Nanobody edits against a ChsH2 rubredoxin-like zinc ribbon protein

The target is the ChsH2 rubredoxin-like zinc ribbon domain-containing protein from Nitrosotenuis.

Target sequence: MRFEDELKKGSFIVGRCPKCHITVWPPSDFCTKCFEKLEYSPITQPGVLIEWSSKEGKVFGIVEFEQTVRVIGALAGSPSFNVGQKMIIQECGYENSPIFLFYPDSS

Starting nanobody, numbered sequentially along the chain: QVQLVESGGGLVQPGGSLRLSCAASGFTFSRRTMSWVRQAPGEGFEWVSSIGRLGRILDGDSAKGRFTTSRDDAKNTLYLQMSNLQPEDTGVYYCATVEFSPFSGASESWGQGTQVTVSS

All structures and effects described here are computed rather than measured, and real binding may differ.

1. Against the starting design, the first baseline, p.Phe100Tyr + p.Ser104Tyr + p.Ser107Arg in CDR3 is predicted to impair binding. Tyr100 keeps the phenylalanine's contacts with target Ala74, Ile99 and Leu101 and adds a hydrogen bond to target Glu91. Tyr104 and Arg107 both lie against target Lys58, which the serines only grazed. Repulsion between arginine and lysine may outweigh the new bond.

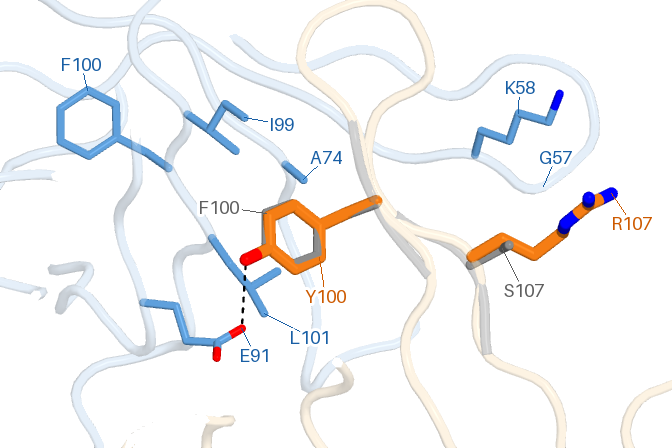
Edits p.Phe100Tyr + p.Ser107Arg near target Lys58, Glu91 and Ile99, with old side chains gray, new ones orange and target residues blue. Here and below, any dashes link polar atoms that lie close in one sampled model; a bond that most other predictions lack is treated as absent in the text.

2. With p.Pro102Gln + p.Gly105Asn + p.Ala106Ile, also in CDR3, the modelled interaction gets weaker. Gln102 trades nonpolar contact with target Ile99 for a hydrogen bond to target Ser97, and Asn105 only brushes target Lys58. Ile106 reaches target Ala74 but lacks the alanine's backbone bond to target Val59, suggesting that the loop has shifted.

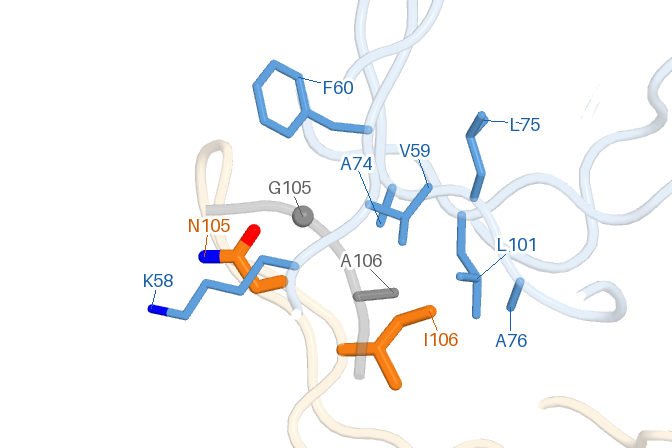
Edits p.Gly105Asn + p.Ala106Ile near target Lys58, Val59 and Ala74.

3. The candidate p.Leu54Phe + p.Pro102Ile is predicted to bind more tightly and becomes the baseline. In CDR2, Phe54 covers target Lys9 and Gly10, where leucine met only Lys9. Ile102 makes lighter contact with target Ile99 than proline did, so the broad aromatic ring is the likelier contributor. Elsewhere, binder Trp47 gains contact with target Pro104, and binder Phe100 with target Glu91.

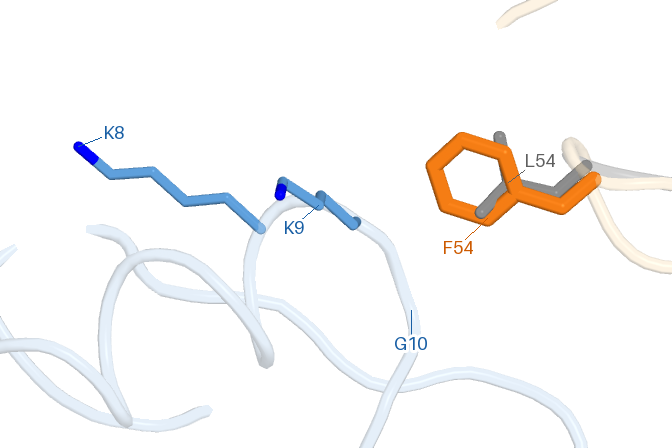
Edit p.Leu54Phe beside target Lys8, Lys9 and Gly10.

4. For p.Arg31Gln + p.Leu58Ala + p.Ser107Asp, the predicted effect is strongly negative. Binder position 31, in CDR1, has no lasting contact in either form, and Asp107 gains a salt bridge to target Lys58. In CDR2, however, Leu58 rested against target Ile88, Gln90 and Tyr103, and alanine reaches only Tyr103. Losing this hydrophobic fill is the most plausible cause.

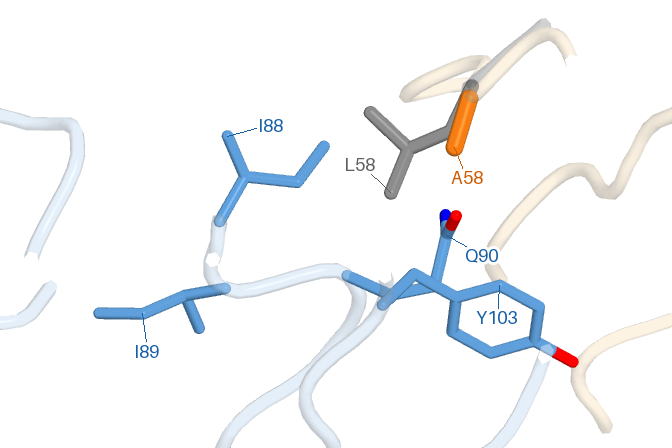
Edit p.Leu58Ala beside target Ile88, Gln90 and Tyr103.

5. The combination p.Gly52Lys + p.Val98Ile + p.Phe103Thr gives a large predicted loss, with no reliable bound structure. In the baseline, CDR2 Gly52 skims target Gln90 and Glu91, CDR3 Val98 sits on target Leu101, and binder Phe103 makes no steady contact. Either lysine or isoleucine could crowd the interface, but their effects cannot be separated.

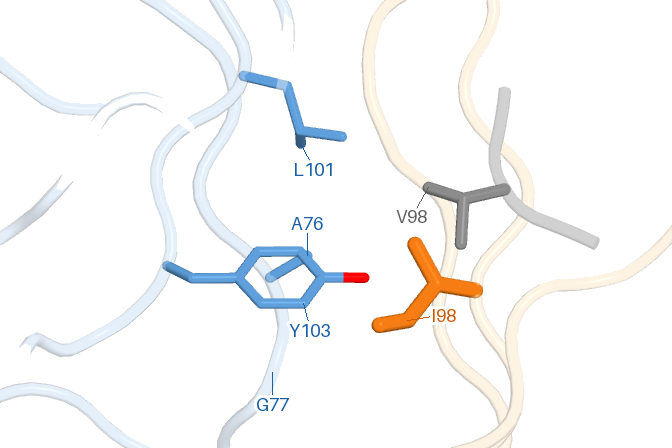
Edit p.Val98Ile near target Leu101 and Tyr103.

6. The candidate p.Arg53Lys + p.Ser104Arg + p.Gly105Ser is predicted to bind more weakly. In CDR2, Lys53 keeps the salt bridge to target Glu91 but loses the backbone hydrogen bond, so charge alone may not preserve the geometry. Arg104 moves from the edge of target Lys58 onto target Phe60 and Ile72, a nonpolar setting for a charged group. Ser105 settles against that lysine, while binder Trp47 loses target Pro104.

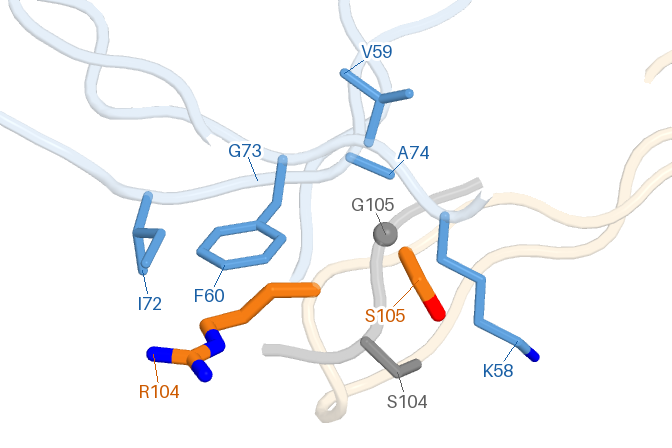
Edits p.Ser104Arg + p.Gly105Ser near target Lys58, Phe60 and Ile72.

7. A predicted gain follows p.Arg56Leu + p.Ile102Leu + p.Ser104Asp, which is carried forward. In CDR2, Leu56 gives up the arginine's hydrogen bond to the backbone of target Ile89, but keeps its own backbone bond to target Gln90 and now lies against that residue. Leu102 and Asp104 touch the target only lightly. Closer packing on Gln90 may help, as may a negative charge near target Lys58.

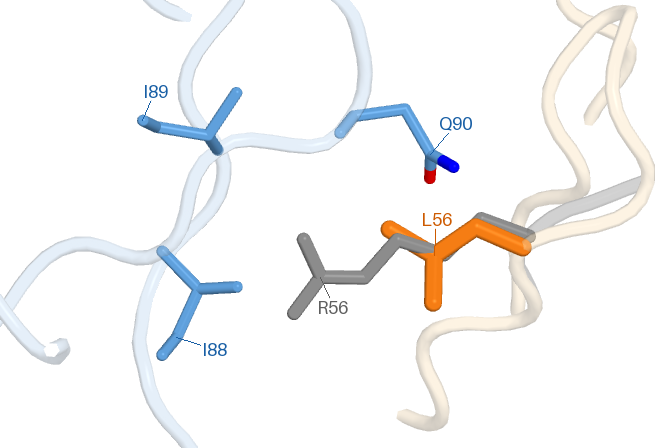
Edit p.Arg56Leu beside target Ile88, Ile89 and Gln90.

8. The edits p.Leu58Phe + p.Leu102Gly + p.Glu108Pro are predicted to impair binding severely, leaving the complex uncertain. Phenylalanine may be too bulky for the leucine's place among target Ile88, Gln90 and Tyr103. Binder Leu102 and Glu108 made only glancing contacts, but glycine and proline could change the shape of CDR3.

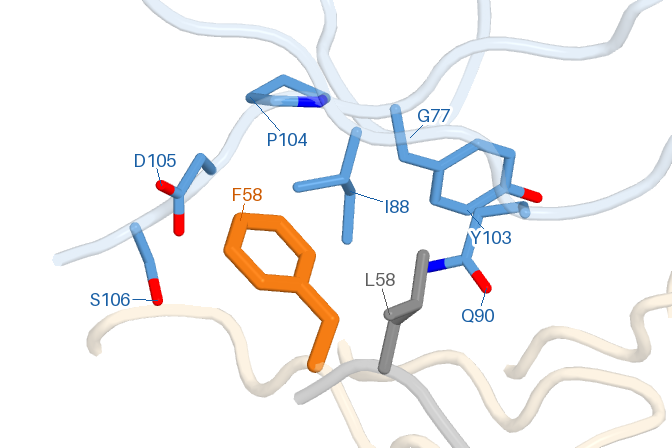
Edit p.Leu58Phe near target Ile88, Gln90 and Tyr103.

9. With p.Leu58Thr + p.Leu102Trp + p.Glu108Tyr, the modelled interaction gets much weaker, and no dependable binding mode emerges. Threonine is shorter and more polar than leucine, so it probably fills the site by target Ile88 and Tyr103 poorly. The large rings introduced at lightly engaged CDR3 positions may also interfere.

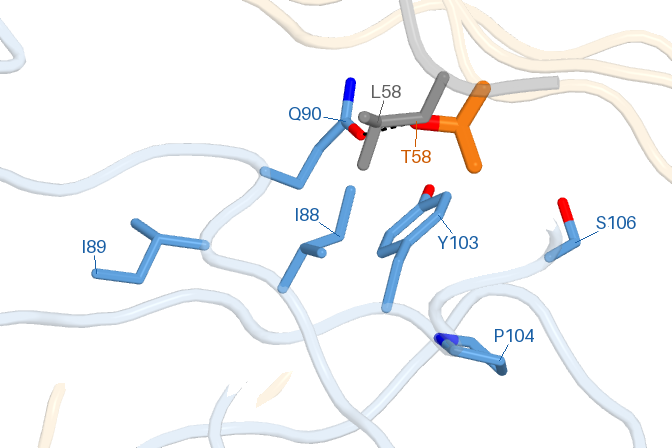
Edit p.Leu58Thr near target Ile88, Gln90 and Tyr103.

10. For p.Ile51His + p.Leu58Val + p.Phe100Val, the predicted loss is large, and the nanobody cannot be placed with confidence. Binder Ile51, in CDR2, only grazed target Gln90. The valines shorten well-packed side chains: Leu58, and Phe100, which spanned target Glu91, Ile99, Phe100 and Leu101. Both could leave gaps, although neither is tested alone.

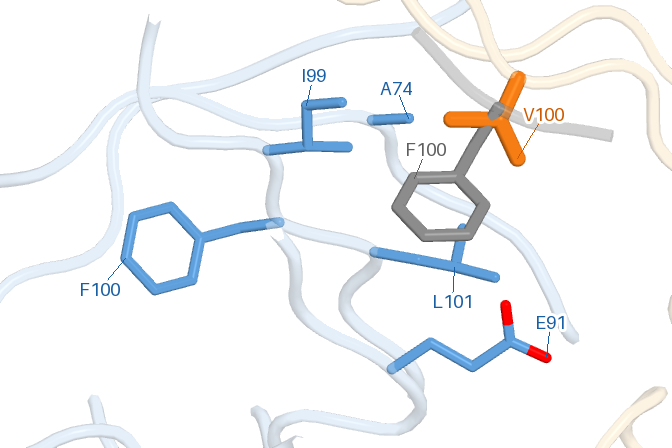
Edit p.Phe100Val near target Glu91, Ile99 and Leu101.

11. The candidate p.Gly52Ser + p.Leu56Arg + p.Leu102Ile is predicted to bind far more weakly, without a credible bound arrangement. Arg56 and Ile102 were present together in an earlier baseline, which points to Ser52. Even a small side chain may not fit where glycine approaches target Gln90 and Glu91, or CDR2 may need glycine's backbone flexibility.

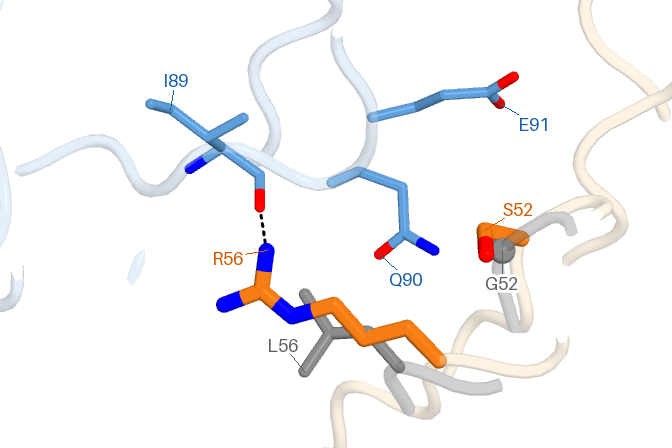
Edits p.Gly52Ser + p.Leu56Arg near target Ile89, Gln90 and Glu91.

12. The edits p.Thr33Val + p.Leu102Ile + p.Ser107Thr are predicted to improve binding and form the new baseline. In CDR1, Val33 replaces the threonine's hydrogen bond to target Glu91 with close packing, while retaining target Gln90 and Leu101. A methyl group may suit this partly nonpolar spot better than a hydroxyl. Ile102 sits more firmly on target Ile99, Thr107 has no lasting contact, and binder Phe100 extends to target Cys92.

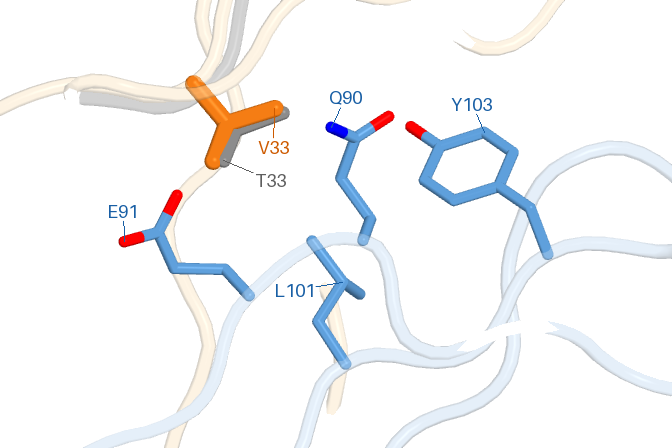
Edit p.Thr33Val beside target Gln90, Glu91 and Leu101.

13. The predicted effect of p.Val33Thr + p.Ile102Pro + p.Asp104Ser, which restores starting residues, is negative. Thr33 regains its hydrogen bond to target Glu91, and Pro102 still meets target Ile99. However, Ser104 lacks the salt bridge that Asp104 makes to target Lys58 in the current baseline. Binder Arg53 also loses its backbone bond to target Glu91, and binder Phe100 its contact with target Cys92. These losses plausibly outweigh the recovered bond and a new one from binder Thr107 to target Lys58.

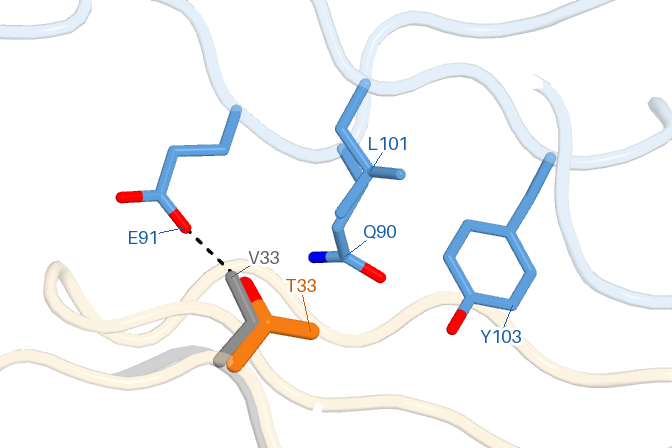
Edit p.Val33Thr beside target Gln90, Glu91 and Leu101.

14. With p.Gly52Asn + p.Leu56Asn + p.Ile102Trp, the modelled interaction weakens sharply and the binding mode is unresolved. Asn52 again displaces the glycine near target Gln90 and Glu91, and Asn56 puts a polar group where leucine lay against Gln90. Tryptophan may also be too large for the isoleucine's place on target Ile99.

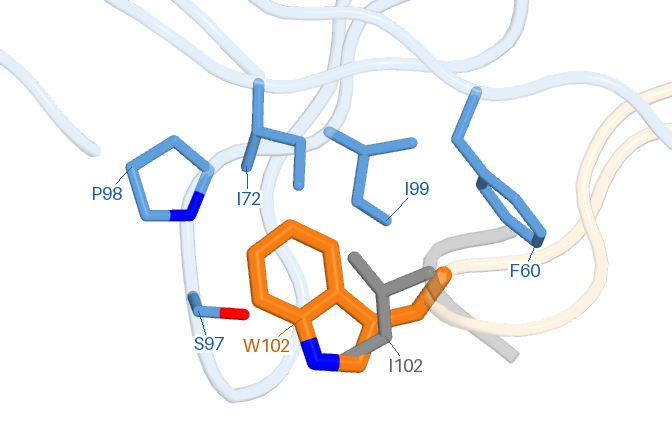
Edit p.Ile102Trp near target Phe60, Ile72 and Ile99.

15. The pair p.Gly52Ile + p.Leu56Ile brings a large predicted loss, with no trustworthy complex to inspect. Binder position 56 accommodates both arginine and leucine beside target Gln90, whereas every candidate replacing Gly52 fares badly. Ile52 is therefore the stronger suspect, though the branching of Ile56 could contribute.

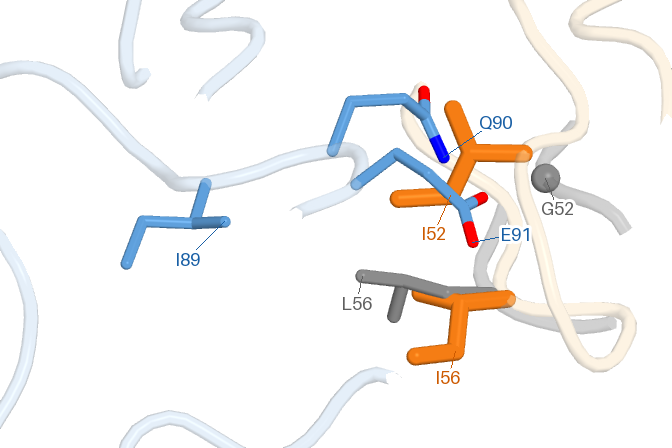
Edits p.Gly52Ile + p.Leu56Ile laid onto the baseline's pose, near target Ile89, Gln90 and Glu91.

16. The candidate p.Phe54Gly + p.Glu108Phe is predicted to bind much more weakly. Gly54 loses the ring's contacts with target Lys9, Gly10 and Glu91, and nearby binder Leu56 no longer packs against target Gln90. Phe108 reaches target Ala76, where glutamate only skimmed target Tyr103, but this apparently cannot offset the loosening of CDR2.

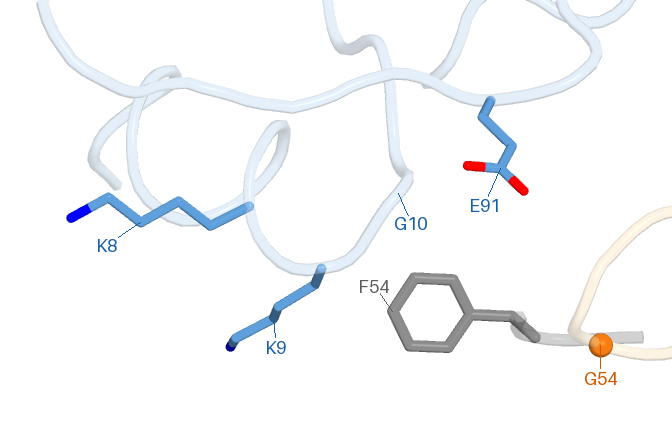
Edit p.Phe54Gly beside target Lys9, Gly10 and Glu91.

The best design overall is candidate 12, which carries p.Thr33Val + p.Leu54Phe + p.Arg56Leu + p.Pro102Ile + p.Ser104Asp + p.Ser107Thr. It is predicted to bind far more tightly than the start, with a confidently modelled interface.

Final sequence: QVQLVESGGGLVQPGGSLRLSCAASGFTFSRRVMSWVRQAPGEGFEWVSSIGRFGLILDGDSAKGRFTTSRDDAKNTLYLQMSNLQPEDTGVYYCATVEFSIFDGATESWGQGTQVTVSS

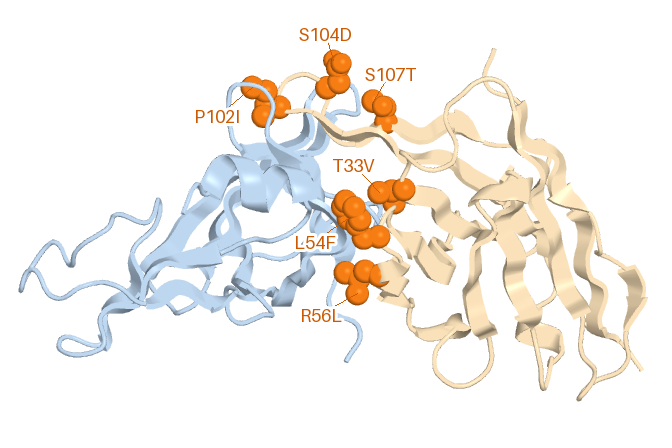
The final complex, with the target pale blue, the binder pale orange and side chains that differ from the start as orange spheres.

The predictions favor close, largely hydrophobic coverage of the target strands bearing Ile88 to Cys92 and Ile99 to Pro104. On the binder, this means leucine at 58 against target Ile88 and Tyr103, phenylalanine at 100 across target Ile99 and Leu101, valine at 33 and leucine at 56 on target Gln90, and isoleucine at 102 on target Ile99. An aromatic ring at binder position 54 extends the coverage to target Lys9 and Gly10.

The favored polar pairings are binder Arg53 with target Glu91, binder Ser50 with target Gln90, and binder Asp104 with target Lys58. Framework Trp47 and Lys64 complete the interface at target Tyr103, Pro104 and Ser106.

Because the edits come in groups, individual preferences remain inferences. The predictions argue against replacing binder Gly52 or Leu58, shrinking binder Phe54 or Phe100, placing tryptophan at binder position 102, and bringing positive charge near target Lys58. They also suggest that an added hydrogen bond or salt bridge is a poor trade for lost hydrophobic packing.